Scientist: The target is NrdI, the class Ib ribonucleoside-diphosphate reductase assembly flavoprotein from Aerococcaceae.

Target sequence: MLVYMSVVGNTRAFVNKVDHPKLEITEDNCQEVTVDEDFIAIIPTYDEGTTELMWRFMETGDNAKFCRGVMGGGNRNFAQLFCYTAKDFAEDFQVPLLHMFEFQGSAYDVDLLEKEISKIDNSTHSSR

Starting binder: SDEEDVEIFRGFLRAARAAVKNGDAEAVRKILDEFKAIYDTFPEEMFQFMDGMIAYFEKWLANN

Structure prediction before any mutation:
């Protein structure tokens, strides 16, 4: 599953390029929704007032134990602040930072997402 | 350097978030005051994220 937030639509556009179950986290649902399967988190780069809802989601129930990693979306014009939100998420929850992409992602970024999806599907269920 | 500035900013952010988790408003105030004292030493391209961090934790302080 892909668990993401989006502010201006870039992250939503990125995840919509793959055919896989998706869950958008919002201010309204971040403390009400729980997951029961492994997921990749996908987070844009914004200040804490905007992105802290993903921390609240992770701290709800057992959600954090299903997170297998995080991808960051950003803008390289921010130089050393590029994807700092995803870097902080990875450190706080002790999950891998799997990839960083700009805006809505390129075909290369999508290929990497699909590879990471295949890894969690292979590790978590018996496809029989 | 810009790398050191980002690490200083992220350090203040981490410390403030931990203080909030502990409910320690005095620690949050101290962290924000220390960060504000060095605000102008950061490059201008960081200001939007620094302002957002300050605003977030000041809002928390107003409610705690």
């Amino acid at each position: 599953m892909l668990v993401y937030m989006s502010v201006v639509g870039n992250t939503r556009a990125f995840v919509n390029k793959v055919d896989h179950p998706k869950l958008e986290i919002t201010e309204d649902n971040c403390q009400e929704v729980t997951v029961d399967e492994d997921f990749i988190a996908i987070i844009p780069t914004y200040d804490e007032g905007t992105t802290e809802l993903m921390w609240r989601f992770m701290e709800t129930g057992d959600n954090a134990k299903f997170c297998r990693g995080v991808m960051g979306g950003g803008n390289r014009n921010f130089a050393q602040l590029f994807c700092y939100t995803a870097k902080d998420f990875a450190e706080d929850f002790q999950v891998p930072l799997l990839h960083m992409f700009e805006f809505q992602g390129s075909a290369y970024d999508v290929d990497l997402l699909e590879k990471e999806i295949s890894k969690i599907d292979n590790s978590t269920h018996s496809s029989r | 350097s810009d790398e050191e500035d980002v690490e200083i900013f992220r350090g203040f952010l981490r410390a403030a978030r931990a203080a909030v988790k502990n409910g320690d408003a005095e620690a949050v105030r101290k962290i924000l005051d220390e960060f504000k004292a060095i605000y102008d030493t950061f490059p201008e391209e960081m200001f939007q994220f620094m302002d957002g961090m300050i605003a977030y934790f000041e809002k928390w302080l107003a409610n705690n």

Colleague: Every structure and binding outcome here is a computed prediction, not a measurement.

Scientist: The first trial mutates the binder with F9->Y + F49->Y. What happens?

Colleague: It scores far below the starting design, which remains the baseline. Binder F9 on helix 1 and F49 on helix 3 both rest against target L81 and Y84, and F49 also meets target Y46 and F78. The variant has no reliable placement, so I can only infer that a hydroxyl is unwelcome somewhere in this greasy patch.

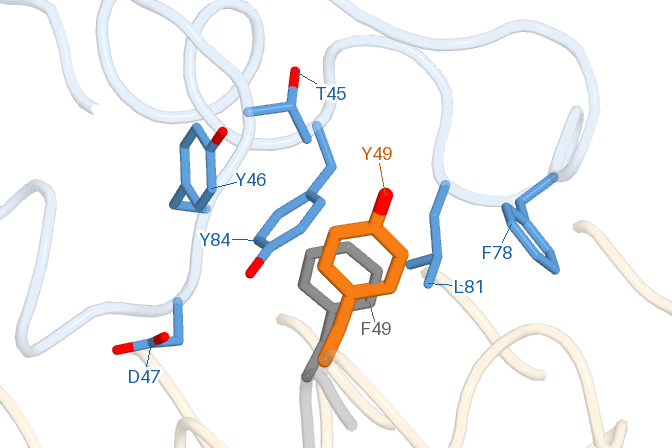
Binder F49->Y near target Y46, F78, L81 and Y84, with the old side chain gray, the new one orange and target residues blue. Throughout, dashed lines are the polar contacts of just the one model drawn; the description keeps to bonds found in a majority of the models.

Scientist: What about D2->S + E3->K, at the start of helix 1?

Colleague: That comes out ahead in the prediction and becomes the baseline. Both positions keep their contact with target Q80, faint in the case of position 2, while binder K21 gains a salt bridge to target E59. Shedding negative charge plausibly suits this acidic face of the target.

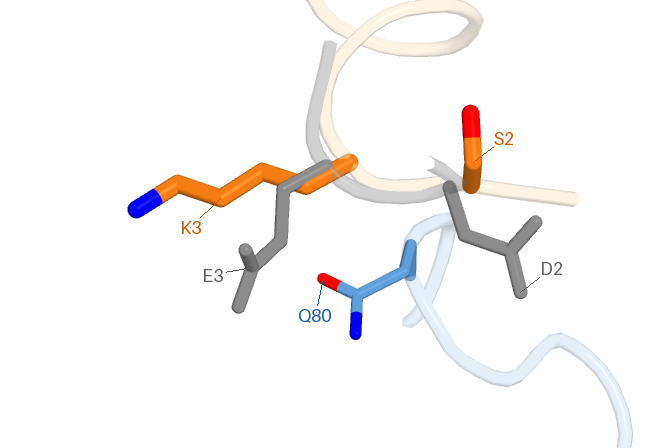
Binder D2->S + E3->K beside target Q80.

Scientist: And F49->V + Y56->R, on helix 3?

Colleague: Computed binding goes down sharply. Valine is much smaller than the F49 ring, and arginine replaces a tyrosine that lies along target E48, G49 and E52. Either loss could matter, but no dependable complex emerges to show which.

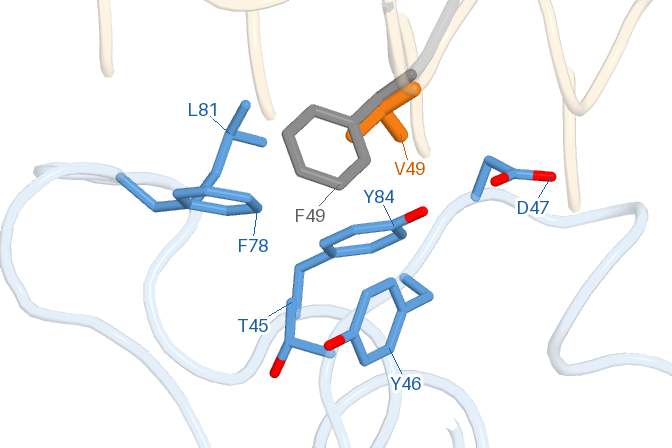
Binder F49->V among target Y46, F78, L81 and Y84.

Scientist: How does F9->M + L13->R fare?

Colleague: It gives a large predicted gain, and both mutations join the baseline. Binder L13 only leans on target E48, whereas R13 forms salt bridges with target E48, D88 and D92. Binder M9 keeps target Y84 but lets go of L81. Nearby, binder R17 trades target E48 for E59, and binder R14 loses target D92. A positive charge amid those carboxylates is the likely benefit, though neither mutation is tested alone.

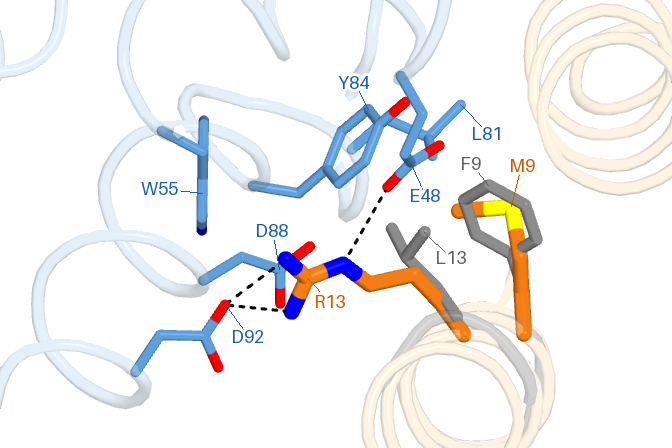
Binder F9->M + L13->R with target E48, L81, Y84, D88 and D92.

Scientist: What does R13->M + R17->H do?

Colleague: It ranks far lower. Methionine cannot make the salt bridges of R13, and the shorter, mostly neutral histidine is a poor substitute for R17 against target E59 and D92. The variant cannot be placed with confidence, so lost charge pairing is an inference.

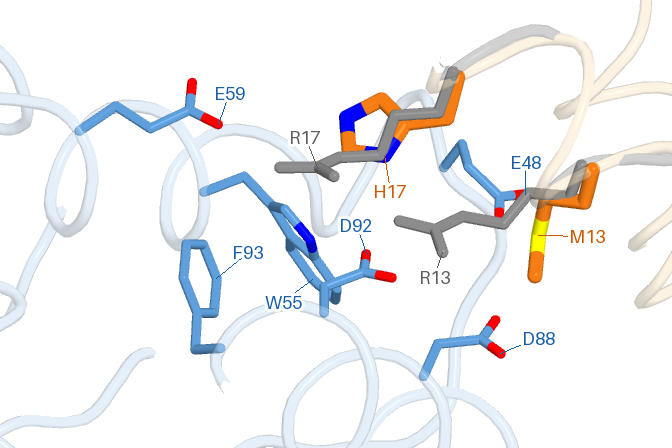
Binder R13->M + R17->H, laid onto the earlier design's pose, near target E48, E59, D88 and D92.

Scientist: Suppose the mutations are R10->V + Y56->W.

Colleague: The result is a large predicted loss. Binder V10 still touches target Y84 but gives up the arginine's salt bridges to target D88 and E91. Binder W56 covers the same residues as the tyrosine and hydrogen-bonds to target E52, so suspicion falls mainly on position 10.

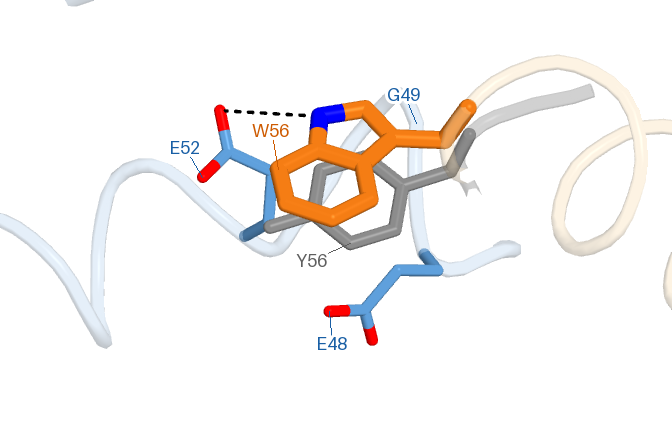
Binder Y56->W against target E48, G49 and E52.

Scientist: Where does R10->S + G52->A land?

Colleague: Behind the baseline in the prediction. Binder S10 offers a hydrogen bond to target D88 in place of the arginine's salt bridges and packing, while binder A52 settles against target D47. Other charge pairs rearrange, with binder R14 taking over target D92 from R17, but apparently not enough to compensate.

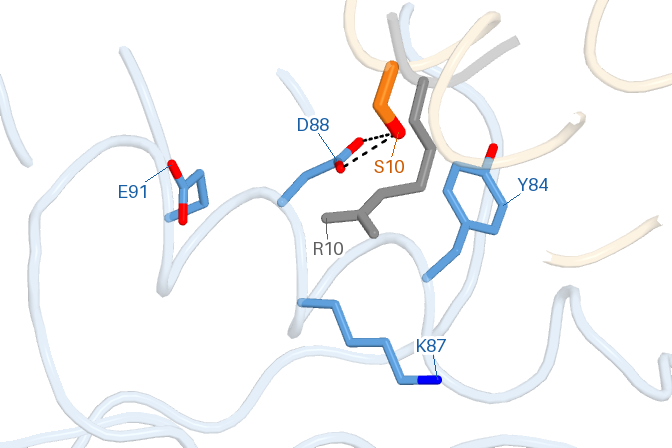
Binder R10->S with target Y84, K87, D88 and E91.

Scientist: And G52->H + Y56->I?

Colleague: That scores far below the baseline. Binder G52 just grazes target D47 and G49, so histidine may crowd that spot, while isoleucine removes the flat ring at position 56. The modelled arrangement is too uncertain to confirm either idea.

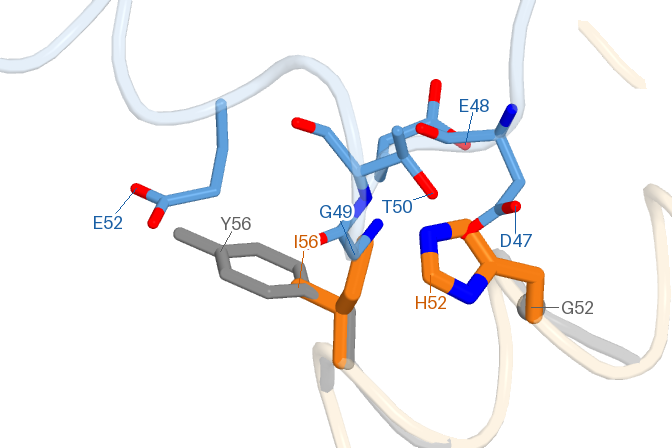
Binder G52->H + Y56->I, overlaid on the earlier design's pose, by target D47, E48, G49 and E52.

Scientist: What comes of K3->L + F49->A?

Colleague: Computed binding goes down. Binder L3 meets target Q80 as the lysine does, though without the charge. Binder A49 retains only target Y84, losing Y46, F78 and L81, which suggests that a methyl group leaves this hydrophobic patch underfilled.

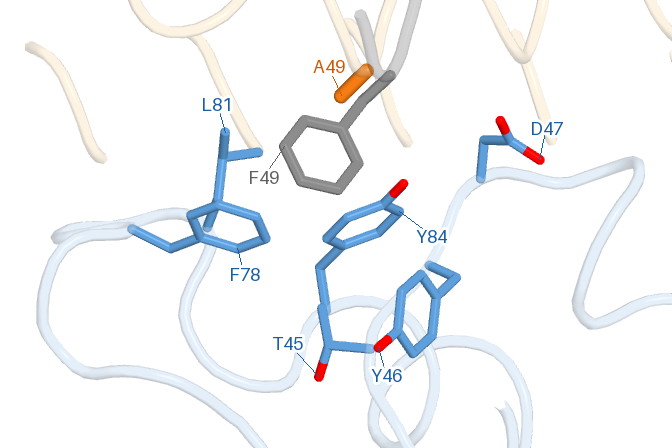
Binder F49->A facing target Y46, F78, L81 and Y84.

Scientist: How about R17->S + M53->R?

Colleague: It falls far behind in the prediction. Serine cannot reproduce the bridges from binder R17 to target E59 and D92. Binder M53 rests on target E48, where arginine might seem attractive, but the pair yields no trustworthy bound structure, so its own effect is unknown.

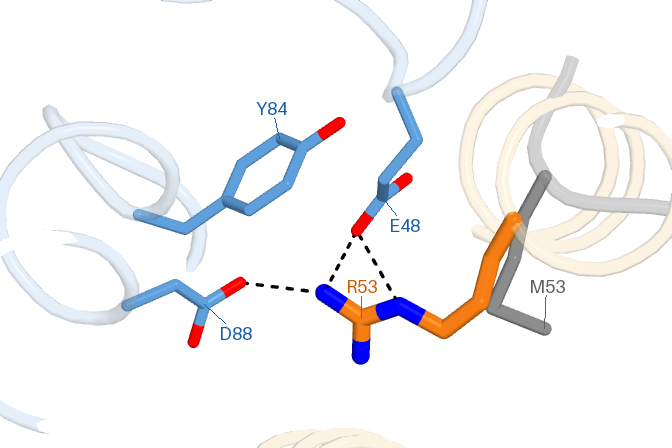
Binder M53->R near target E48, Y84 and D88.

Scientist: What is the outcome for R14->H + M46->Y?

Colleague: A large predicted loss. Binder position 14 exchanges its salt bridge with target E91 for a hydrogen bond to target D92. The new tyrosine sits on target L81, as the methionine does. Lost charge may be the cost, though the bulkier ring could contribute.

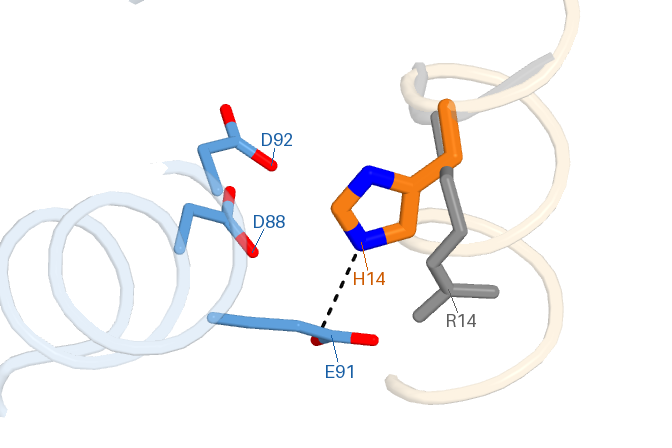
Binder R14->H beside target D88, E91 and D92.

Scientist: And for S1->A + E45->K?

Colleague: It ranks about level, so the baseline stays. Binder position 1 hardly engages the target either way. Binder E45 only brushes target L81, whereas K45 lies against target F78 and hydrogen-bonds to the backbone of N77. The contacts don't explain why that brings no predicted gain.

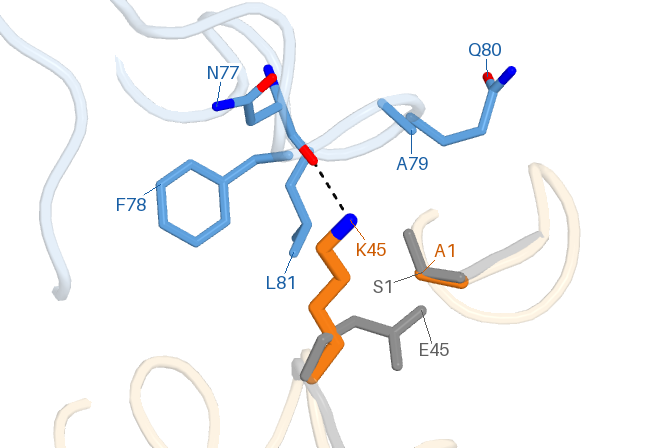
Binder S1->A + E45->K along the target loop from N77 to L81.

Scientist: How does S1->N + F49->M compare?

Colleague: It ranks lower. Binder N1 adds a hydrogen bond to the backbone of target Q80. Binder M49 keeps target Y46, F78 and Y84 and picks up D47, but loses L81. A flexible chain may fill this site less well than a rigid ring.

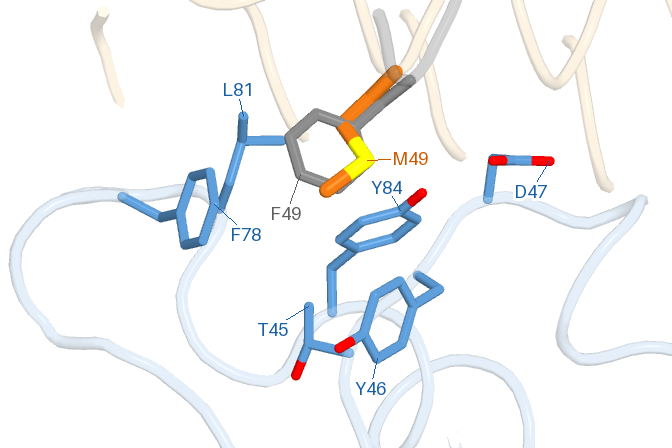
Binder F49->M with target Y46, D47, F78, L81 and Y84.

Scientist: What happens with F49->Y + Y56->M?

Colleague: Computed binding drops steeply. Binder Y49 holds target L81 and Y84 but loses Y46 and F78, and binder M56 keeps only target E48. Both helix 3 positions cover less of the target, and either could be responsible.

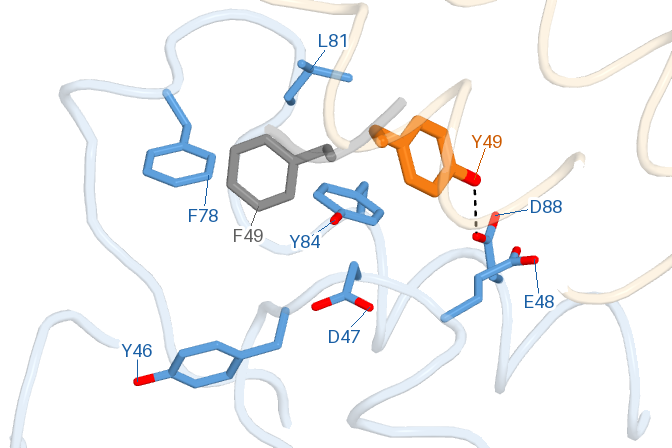
Binder F49->Y amid target Y46, F78, L81 and Y84.

Scientist: And with E45->M + F57->R?

Colleague: That scores above the baseline and replaces it. Binder M45 lays a nonpolar chain against target F78. Binder F57 has no consistent partner on the target, whereas R57 forms a salt bridge with target E48. Both changes look chemically well matched, and the credit cannot be divided.

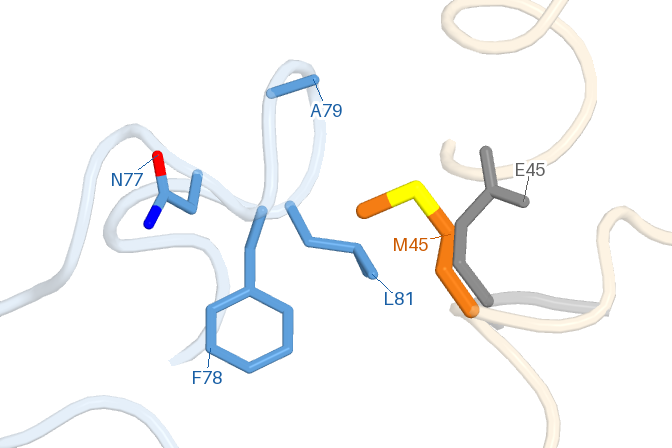
Binder E45->M next to target N77, F78, A79 and L81.

Scientist: What does R10->I + Y56->R give?

Colleague: It comes out far behind in the prediction. Isoleucine cannot pair with target D88 and E91, and position 56 gives up its ring and the hydroxyl that can bond to target E52. No credible pose emerges, but simply moving a positive charge elsewhere seems not to preserve the fit.

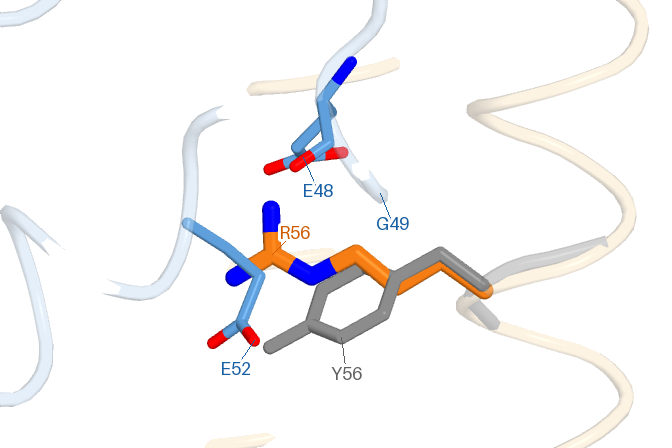
Binder Y56->R, placed on the earlier design's pose, near target E48, G49 and E52.

Scientist: How about R13->K + R14->E?

Colleague: That ranks far lower. Lysine keeps the charge but lacks the broad guanidinium group with which binder R13 spans target E48, D88 and D92. Glutamate at binder position 14 would face the like-charged target E91. Both explanations are tentative, since the variant's placement is unresolved.

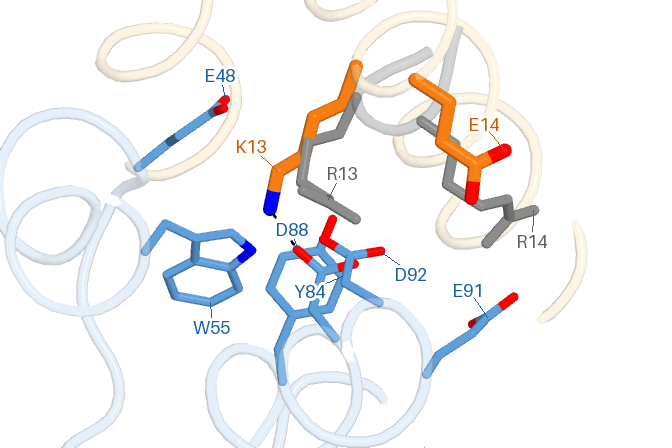
Binder R13->K + R14->E with target E48, D88, E91 and D92.

Scientist: Where does K3->E + R14->M rank?

Colleague: Far below the baseline. Binder M14 still touches target E91 but cannot form the salt bridge, and binder E3 only skims target Q80, although binder S2 gains a hydrogen bond there. Both mutations make the binder more negative, which probably suits this acidic surface poorly.

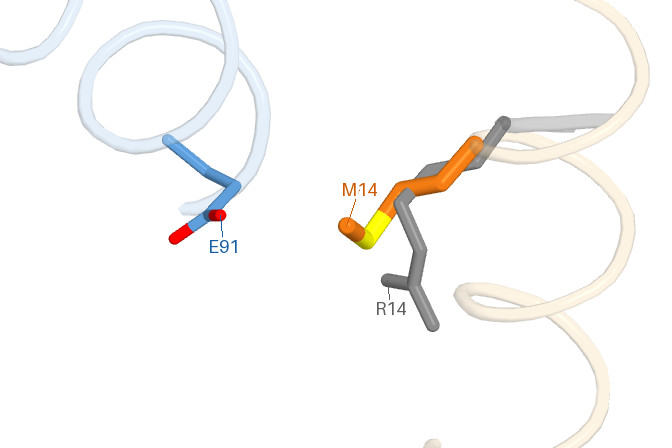
Binder R14->M beside target E91.

Scientist: And R10->L + M46->W?

Colleague: Computed binding goes down a long way. Binder L10 preserves the packing against target Y84 and D88 without the salt bridges, and binder W46 stays on target L81. Binder R14 picks up target D88 and D92, while binder R17 loses D92. As in the other R10 trials, the charge appears hard to replace, though the tryptophan may also cost something.

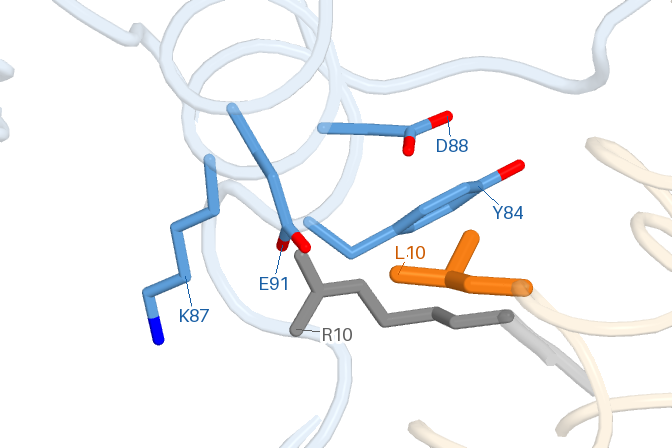
Binder R10->L near target Y84, K87, D88 and E91.

Scientist: Which design is best overall?

Colleague: The one carrying D2->S + E3->K + F9->M + L13->R + E45->M + F57->R. It ranks far higher than the start, and its interface is predicted with confidence.

Final binder: SSKEDVEIMRGFRRAARAAVKNGDAEAVRKILDEFKAIYDTFPEMMFQFMDGMIAYREKWLANN

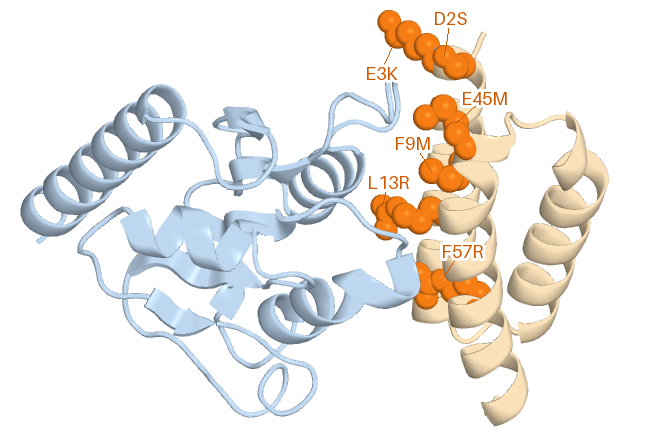
The whole final complex, with the target pale blue, the binder pale orange and side chains that differ from the start as orange spheres.

Scientist: So what does this target want from a binder?

Colleague: The predictions favor a row of arginines on helix 1, facing the target's acids. Binder R10 pairs with target D88 and E91, binder R13 with target E48, D88 and D92, binder R14 with target E91, and binder R17 with target E59 and D92. Binder K21 and R57 extend that network to target E59 and E48, respectively.

Beside those charges, they favor nonpolar packing. Binder F49 fits among target Y46, F78, L81 and Y84, supported by binder V6, M9, M45 and M46. Binder Y56 lays an aromatic ring along target E48 and G49 and hydrogen-bonds to target E52.

They argue against neutral or acidic replacements for the helix 1 arginines, a smaller, more flexible or hydroxyl-bearing residue at position 49, and losing the ring at position 56. Because every trial pairs its mutations, these preferences are inferred from recurring patterns. Extra contacts at the edge do not guarantee a predicted gain, so keep the central salt bridges and aromatic packing intact before adding them.